User: The target is FAD assembly factor SdhE from Candidatus Pelagibacteraceae: MDSNRQNLINKIKYRAQYRGTKEMDLFVYKFVNEIVENLNLEELEDLNKLINLGDEELIKISESKDNQNLSKVIIKLREFKEKY

The starting nanobody, numbered sequentially along its chain: QVQLQESGGGLVQAGGSLRLSCAASGSTSNIRGTGWYRQAPGKQRELVAAITIRGNPNYANSVKGRFTISRDNAANTVYLQMNSLKPEDTAVYYCNVDDLDGGTPLTEYWGQGTQVTVSS

Modelled complex:
Amino acid sequence: MDSNRQNLINKIKYRAQYRGTKEMDLFVYKFVNEIVENLNLEELEDLNKLINLGDEELIKISESKDNQNLSKVIIKLREFKEKY
Amino acid sequence: QVQLQESGGGLVQAGGSLRLSCAASGSTSNIRGTGWYRQAPGKQRELVAAITIRGNPNYANSVKGRFTISRDNAANTVYLQMNSLKPEDTAVYYCNVDDLDGGTPLTEYWGQGTQVTVSS
Repeated sequence: MDSNRQNLINKIKYRAQYRGTKEMDLFVYKFVNEIVENLNLEELEDLNKLINLGDEELIKISESKDNQNLSKVIIKLREFKEKY
Repeated sequence: QVQLQESGGGLVQAGGSLRLSCAASGSTSNIRGTGWYRQAPGKQRELVAAITIRGNPNYANSVKGRFTISRDNAANTVYLQMNSLKPEDTAVYYCNVDDLDGGTPLTEYWGQGTQVTVSS
């Protein structure tokens, strides 16, 4: 359990470092590092799916006002985007 | 569309060294990172080391200071230098490539694996 969680954390941090632009690299990296150590395994799987999206889709989600079916990580992404 | 060829595994005594290679071919222009994962019998596959297209290396805590990942962009090849090997490093090592094509979800490609065995 703990080793599986740590493996996913390591993978997410690695993947957060490559996007399409330096600006997106920094945004995603800072977001992930702010929250990743405080997520359970299910939430980490949600975060992994979220950051595997392309930049355009991730930006749309971060700026969306649609309040249906929000996950904890999407809520945290929107909060991060607002203060970023 | 990406083919991966691992090499460099084998049997080595504890304290020894091996160098793994992962050569990528095919549609390689969208590769964003290359990683080495390992899986021992009865254990989960774990990320050992990875390097992004920008050259940023990442290591599992268990291998920091002993393993070094590097990339040869001209050859589309990633290397894992494994020094000070321990019996607990015994596993099948897999190369993985992450491909991100703009607005398309991330695609993973995996090699067939190469056995590393460290005897005491």

Model: Every structure and binding effect described here is computed, not measured.

User: The first mutant is R32L+G33K+N58G. In the binder, CDR1's R32 rests on target Y18 and G33 grazes Y14, while CDR2's N58 lies against Y14 and hydrogen-bonds to Q17. Which way does affinity move?

Model: Sharply downward, in the prediction, with no reliable pose. Lysine may crowd target Y14 while the other replacements remove contacts, but their effects can't be separated.

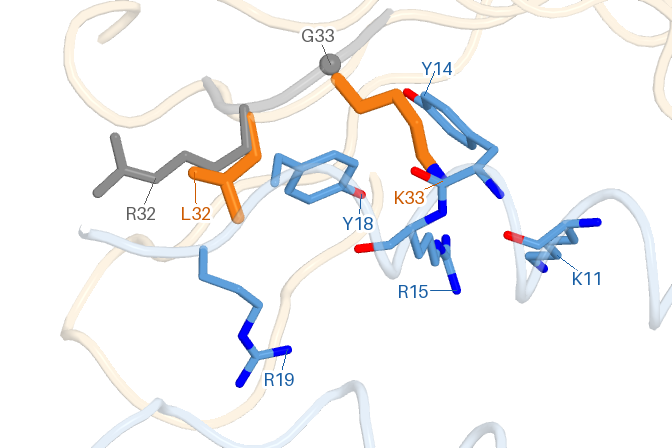
R32L and G33K overlaid on the earlier pose near target Y14 and Y18, with old side chains gray, new ones orange and target residues blue. Each close-up shows one of several predicted models, with close polar atoms joined by dashes; the text goes by what most predictions agree on, which may be fewer bonds.

User: Binder I51, in CDR2, only brushes target Y14. Is I51V favourable or unfavourable?

Model: Neither; it looks neutral in the model. Valine brushes Y14 too, so the trimmed carbon probably matters little, although binder D98 loses its hydrogen bond to that tyrosine. The baseline stays.

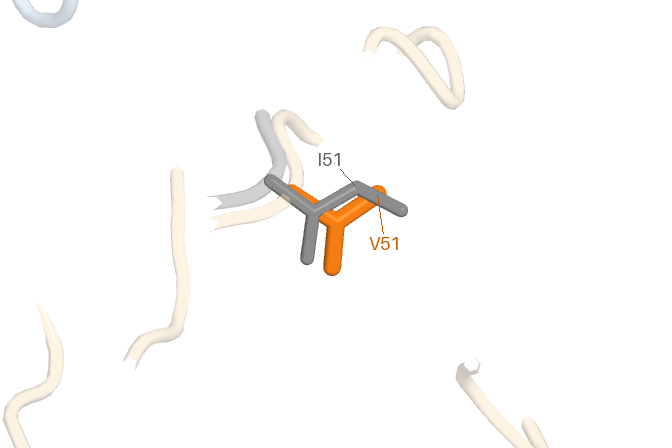
I51V, with no target residue near enough to draw.

User: Binder D98, in CDR3, forms a salt bridge with target R15, hydrogen-bonds to Y14 and Y18, and leans on Y18. Any binding benefit from D98S?

Model: None. It's a severe predicted liability, leaving no dependable pose. Serine is short and uncharged, so it probably cannot hold an arginine and two tyrosines together as the carboxylate does.

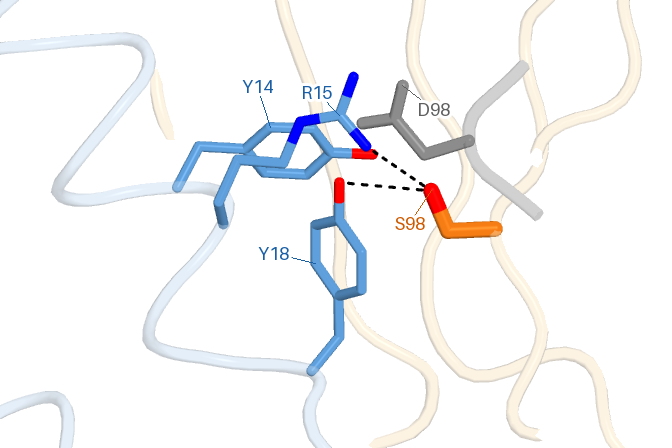
D98S beside target Y14, R15 and Y18.

User: Would the nanobody bind better or worse after R32L+G35N+D98W? R32 contacts target Y18, G35 in CDR1 skims Y14, and D98 ties together Y14, R15 and Y18.

Model: Far worse, the model suggests, and it settles on no pose. Swapping the carboxylate for a bulky indole could be enough, though the other replacements may contribute.

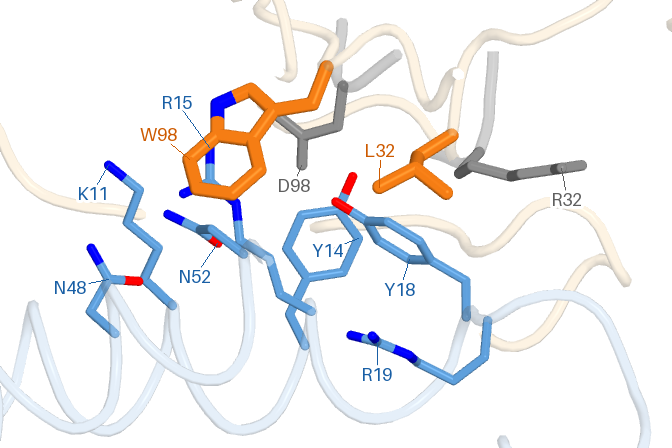
D98W and R32L overlaid on the earlier pose near target Y14, R15 and Y18.

User: Binder N58 touches target Y14 and hydrogen-bonds to Q17. Before I put N58S on the order sheet, does it hurt binding?

Model: No, it's predicted to be essentially neutral. Serine just grazes Y14 and drops the Q17 bond, so that bond seems dispensable. The baseline is unchanged.

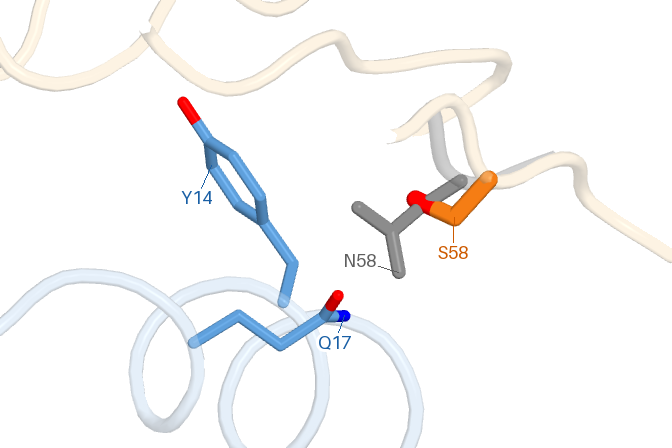
N58S beside target Y14 and Q17.

User: Binder R32 sits on target Y18, G35 is just within reach of Y14, and CDR2's R54 forms a salt bridge with D25. Where does R32V+G35E+R54L land relative to the baseline?

Model: Far below it in predicted binding, without a trustworthy pose. Two positive charges vanish and an acid arrives near Y14; any of these could be responsible.

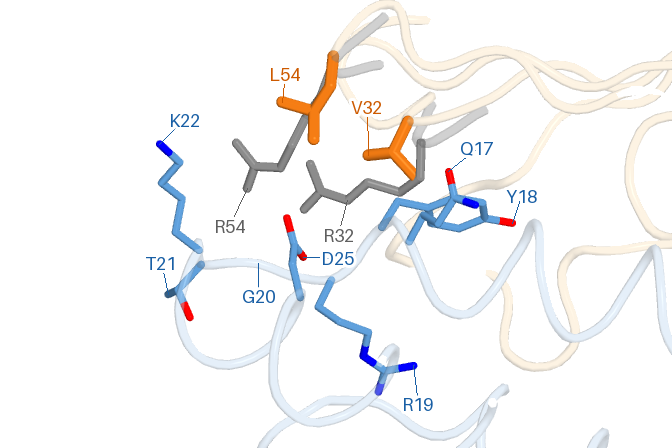
R54L and R32V overlaid on the earlier pose near target Y18 and D25.

User: Which direction does affinity take with R32M alone, at the binder's contact with target Y18?

Model: Steeply downward, as computed, and no pose is convincing. Methionine is long and flexible but uncharged, which suggests that the positive charge matters, perhaps through attraction to the aromatic ring.

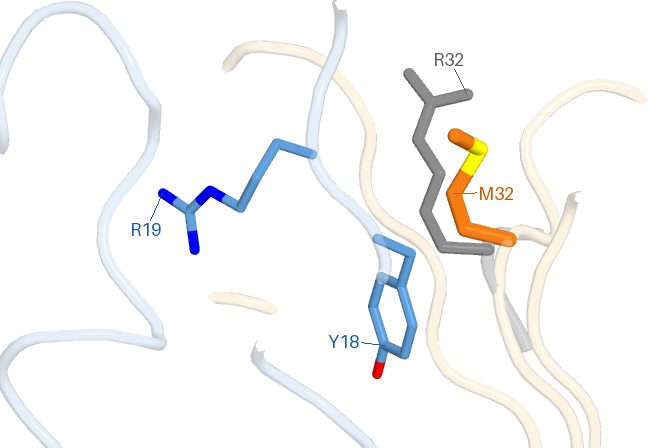
R32M overlaid on the earlier pose near target Y18 and R19.

User: Binder R54 pairs with target D25, and N58 contacts Y14 and Q17. State whether R54S+N58S is favourable for binding.

Model: Strongly unfavourable in the prediction, with no settled pose. N58S alone is neutral, so the likely cause is R54S removing the salt bridge.

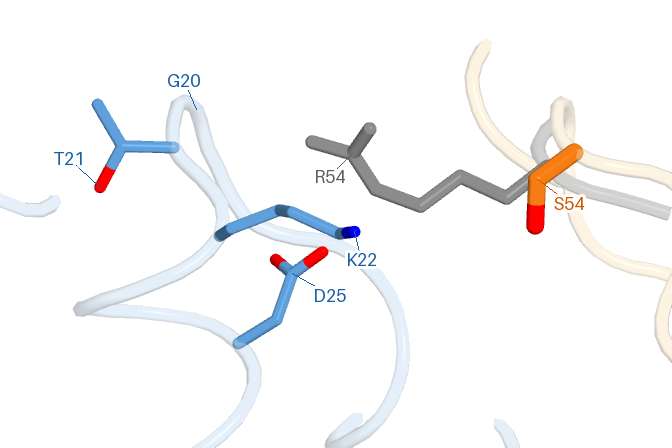
R54S overlaid on the earlier pose near target K22 and D25.

User: Is there any binding benefit from R32D, where the binder's arginine lies against target Y18?

Model: None; it's a predicted liability, and the pose is uncertain. Aspartate lacks both reach and positive charge. Why it suffers less than methionine is unexplained.

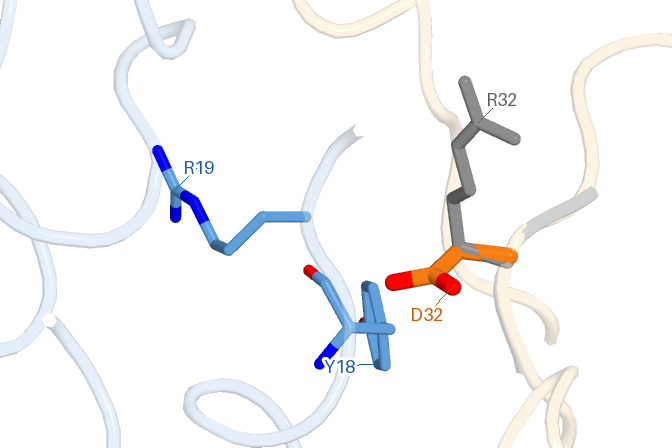
R32D overlaid on the earlier pose near target Y18 and R19.

User: In CDR1, binder T34 makes a backbone hydrogen bond to target Y14. I51 skims that tyrosine, and N58 touches it and Q17. Better or worse after T34M+I51L+N58E?

Model: Much worse, apparently: the model finds no credible pose. All three replacements border Y14 and may disturb the fit around it, but none is tested alone.

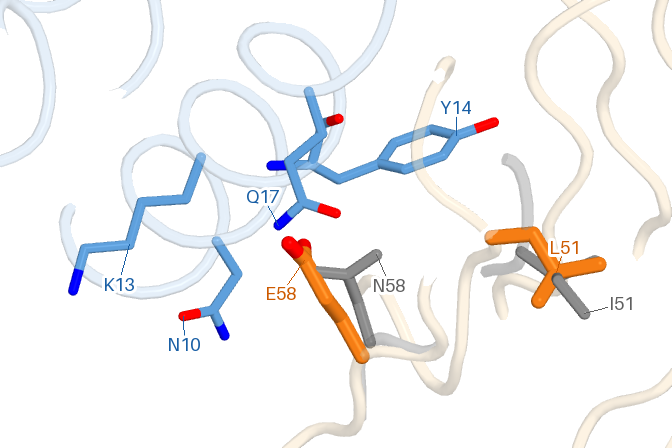
N58E and I51L overlaid on the earlier pose near target Y14 and Q17.

User: Binder R32 rests on target Y18. In CDR3, L100 lightly touches Y18, N52, L53 and G54, while D101 has no steady contact. Before I order R32K+L100R+D101R, does it hurt binding?

Model: No, it's predicted to help, and becomes the baseline. K32 keeps the charge and the Y18 contact. R100 lies against target R19 despite their like charges and hydrogen-bonds to the backbone of target I51 and L53, while R101 finds no partner. Binder N56 takes over the Q17 bond from N58. The new backbone bonds plausibly help, though no replacement is isolated.

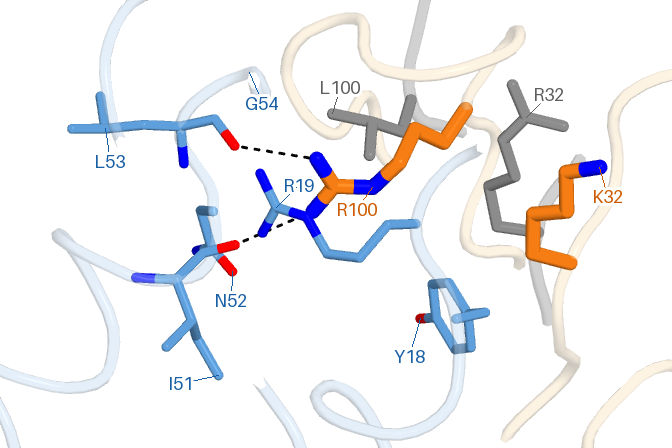
L100R and R32K near target Y18, R19, I51 and L53.

User: Binder P57, in CDR2, has no lasting contact, and R100 holds the target backbone. CDR3's L106 touches target R15 and N52, bonding backbone to backbone with N52. Where does P57I+R100G+L106I land?

Model: Below the baseline, by prediction. I57 and G100 make no steady contacts, and I106 touches target R15 and Y18 but loses N52. Losing backbone bonds at both CDR3 positions is a likely cost.

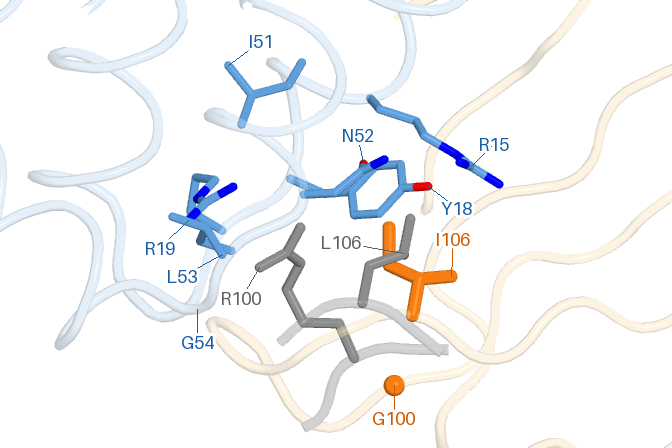
R100G and L106I near target R15, R19, I51, N52 and L53.

User: Binder D99, in CDR3, has no steady target contact. Which way does D99E move affinity?

Model: A long way downward, in the model. E99 makes no contact either, but binder R100 trades its backbone bonds to target I51 and L53 for contacts with Y18 and N52, and D98 loses its Y14 bond. The longer side chain may rearrange this version of the loop.

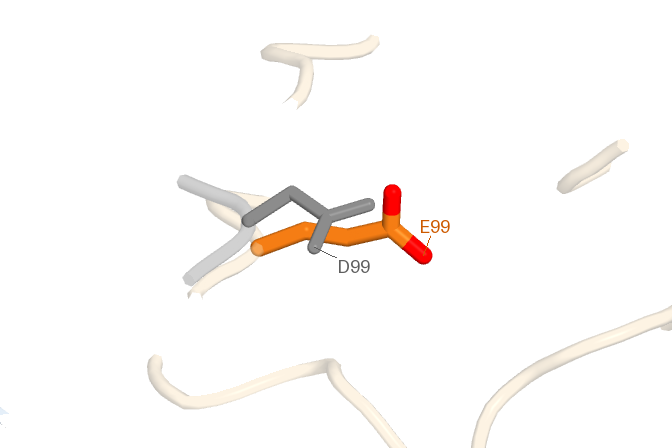
D99E, with no target residue within drawing range.

User: Binder T104, in CDR3, grazes target L53 and G54. Is T104G favourable or unfavourable?

Model: Favourable, as predicted, making it the new baseline. Glycine grazes the same residues, so contacts don't explain the gain. Its flexibility may let the loop settle more comfortably.

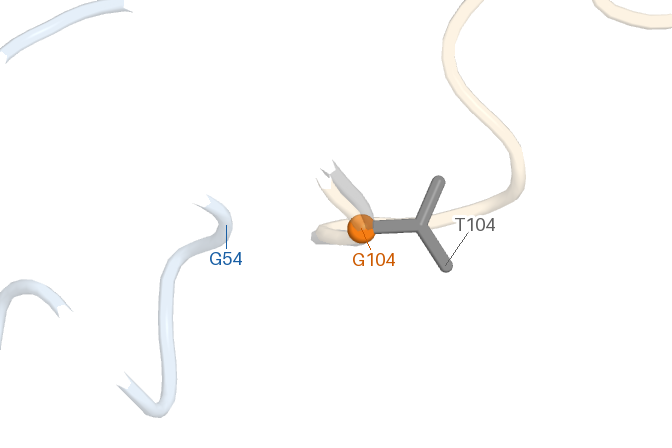
T104G beside target G54.

User: Neither binder I53, in CDR2, nor D99 steadily touches the target. Any binding benefit from I53V+D99E?

Model: Yes, a predicted benefit, and both are carried forward. Neither new residue makes steady contact, but binder R100 gains a hydrogen bond to the backbone of target Y18. D99E was harmful before, so its effect seems to depend on context, perhaps G104 or V53.

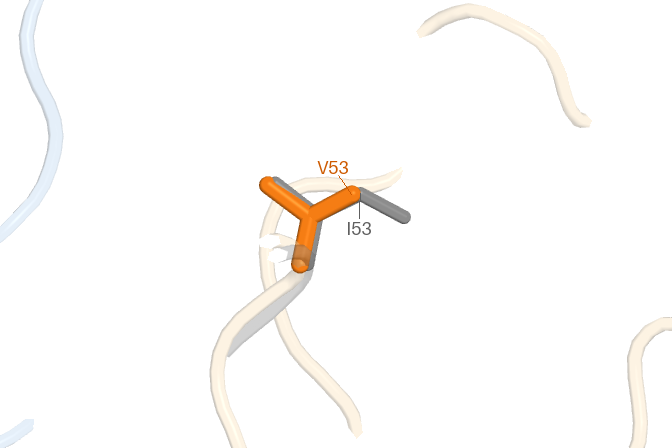
I53V, with no target residue close enough to show.

User: In CDR3, binder N96 brushes target R15, while D98 pairs with R15, contacts Y14 and hydrogen-bonds to Y18. Would N96Y+D98S bind better or worse?

Model: Far worse, computationally, with no reliable pose. D98S alone did the same to the starting design, so the missing carboxylate is the probable cause.

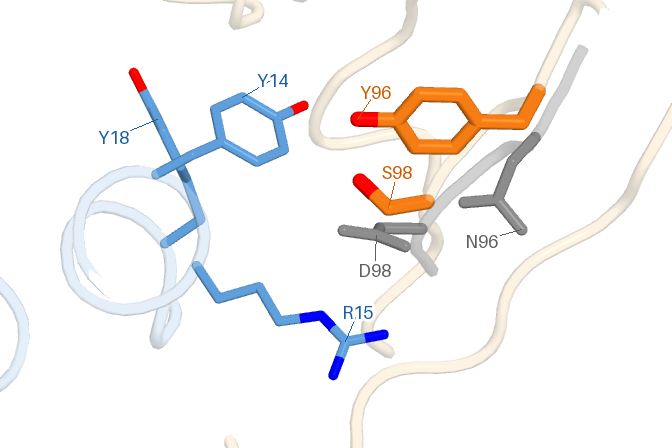
D98S and N96Y beside target Y14, R15 and Y18.

User: Binder G35 makes only glancing contact with target Y14. Before G35R goes on the order sheet, does it hurt?

Model: Yes, predicted binding suffers badly. Arginine presses against target K11 and Y14 and sits near the positive R15. Binder framework residues Y37 and L47 lose K11, and L47 loses its bond to N7. Crowding and repulsion probably push them off this helix.

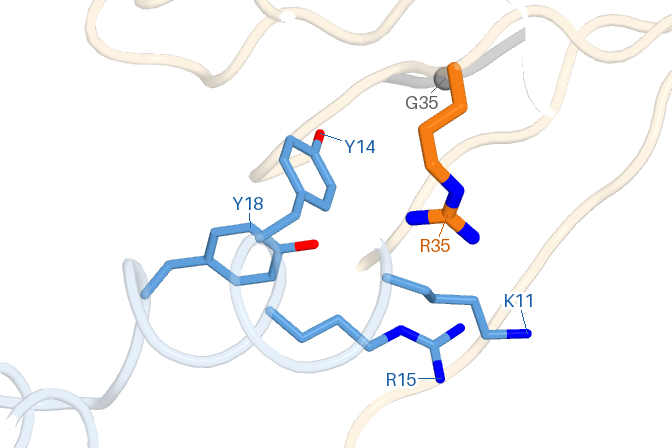
G35R among target K11, Y14, R15 and Y18.

User: Binder R100 lies against target R19 and bonds to the backbone of Y18, I51 and L53. G102, in CDR3, skims R19 and G20. Where does R100K+G102L land?

Model: Far below the baseline, in the prediction. K100 gains a salt bridge to target D55 but loses those backbone bonds, and L102 reaches T21. Lysine probably cannot match arginine's spread of hydrogen-bond donors, though losing glycine could also strain the loop.

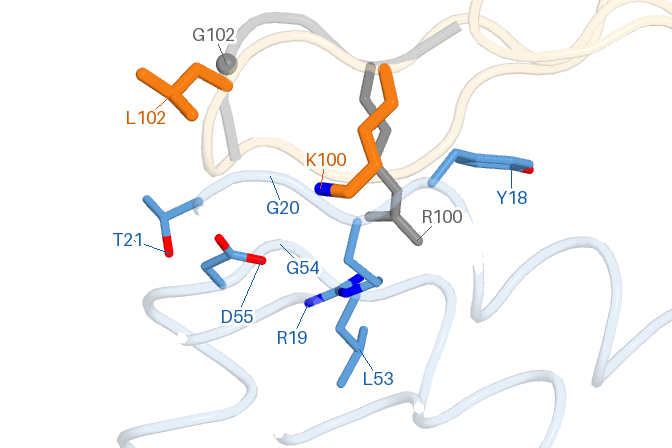
R100K and G102L near target R19, T21, L53 and D55.

User: Binder N58 now contacts target N10 and Y14, D98 engages Y14, R15 and Y18, and CDR3's P105 brushes N52, L53 and G54. Which direction does affinity move with N58Y+D98Q+P105R?

Model: Markedly downward, as modelled. Y58 meets target K13, Y14 and Q17, and R105 touches L53 and pairs with E57. But Q98, while touching Y14 and R15, lacks the salt bridge and the Y18 bond. That loss may outweigh the additions, consistent with the other replacements at 98.

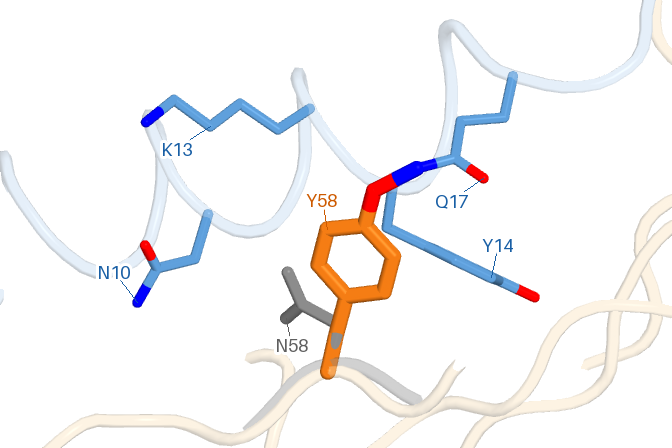
N58Y beside target N10, K13, Y14 and Q17.

User: Which design is best overall?

Model: The one carrying R32K+I53V+D99E+L100R+D101R+T104G, predicted to bind far better than the start, with a confidently modelled interface: QVQLQESGGGLVQAGGSLRLSCAASGSTSNIKGTGWYRQAPGKQRELVAAITVRGNPNYANSVKGRFTISRDNAANTVYLQMNSLKPEDTAVYYCNVDERRGGGPLTEYWGQGTQVTVSS

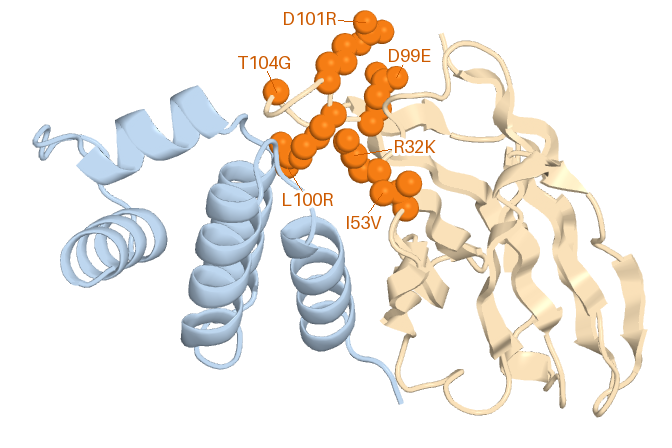
The final complex, with the target pale blue, the binder pale orange and the changed side chains as orange spheres.

User: What does this target want from a binder?

Model: The predictions favour a close fit around target Y14, R15 and Y18. On the binder, that means aspartate at 98 and a long, positive side chain at 32, with T34, A50 and T52 around Y14 and E108 also pairing with R15. They favour arginine at 54 for target D25, arginine at 100 for the backbone of target Y18, I51 and L53, and glycine at 104. Binder L106 holds target N52, while Y37 and L47 cover K11.

Valine at binder 51 and serine at 58 look tolerable in the starting design, and glutamate at 99 depends on its context. The predictions argue against removing the charges at 32, 54 or 98, placing a bulky positive residue at 35, or trading the backbone bonds of R100 for a new salt bridge.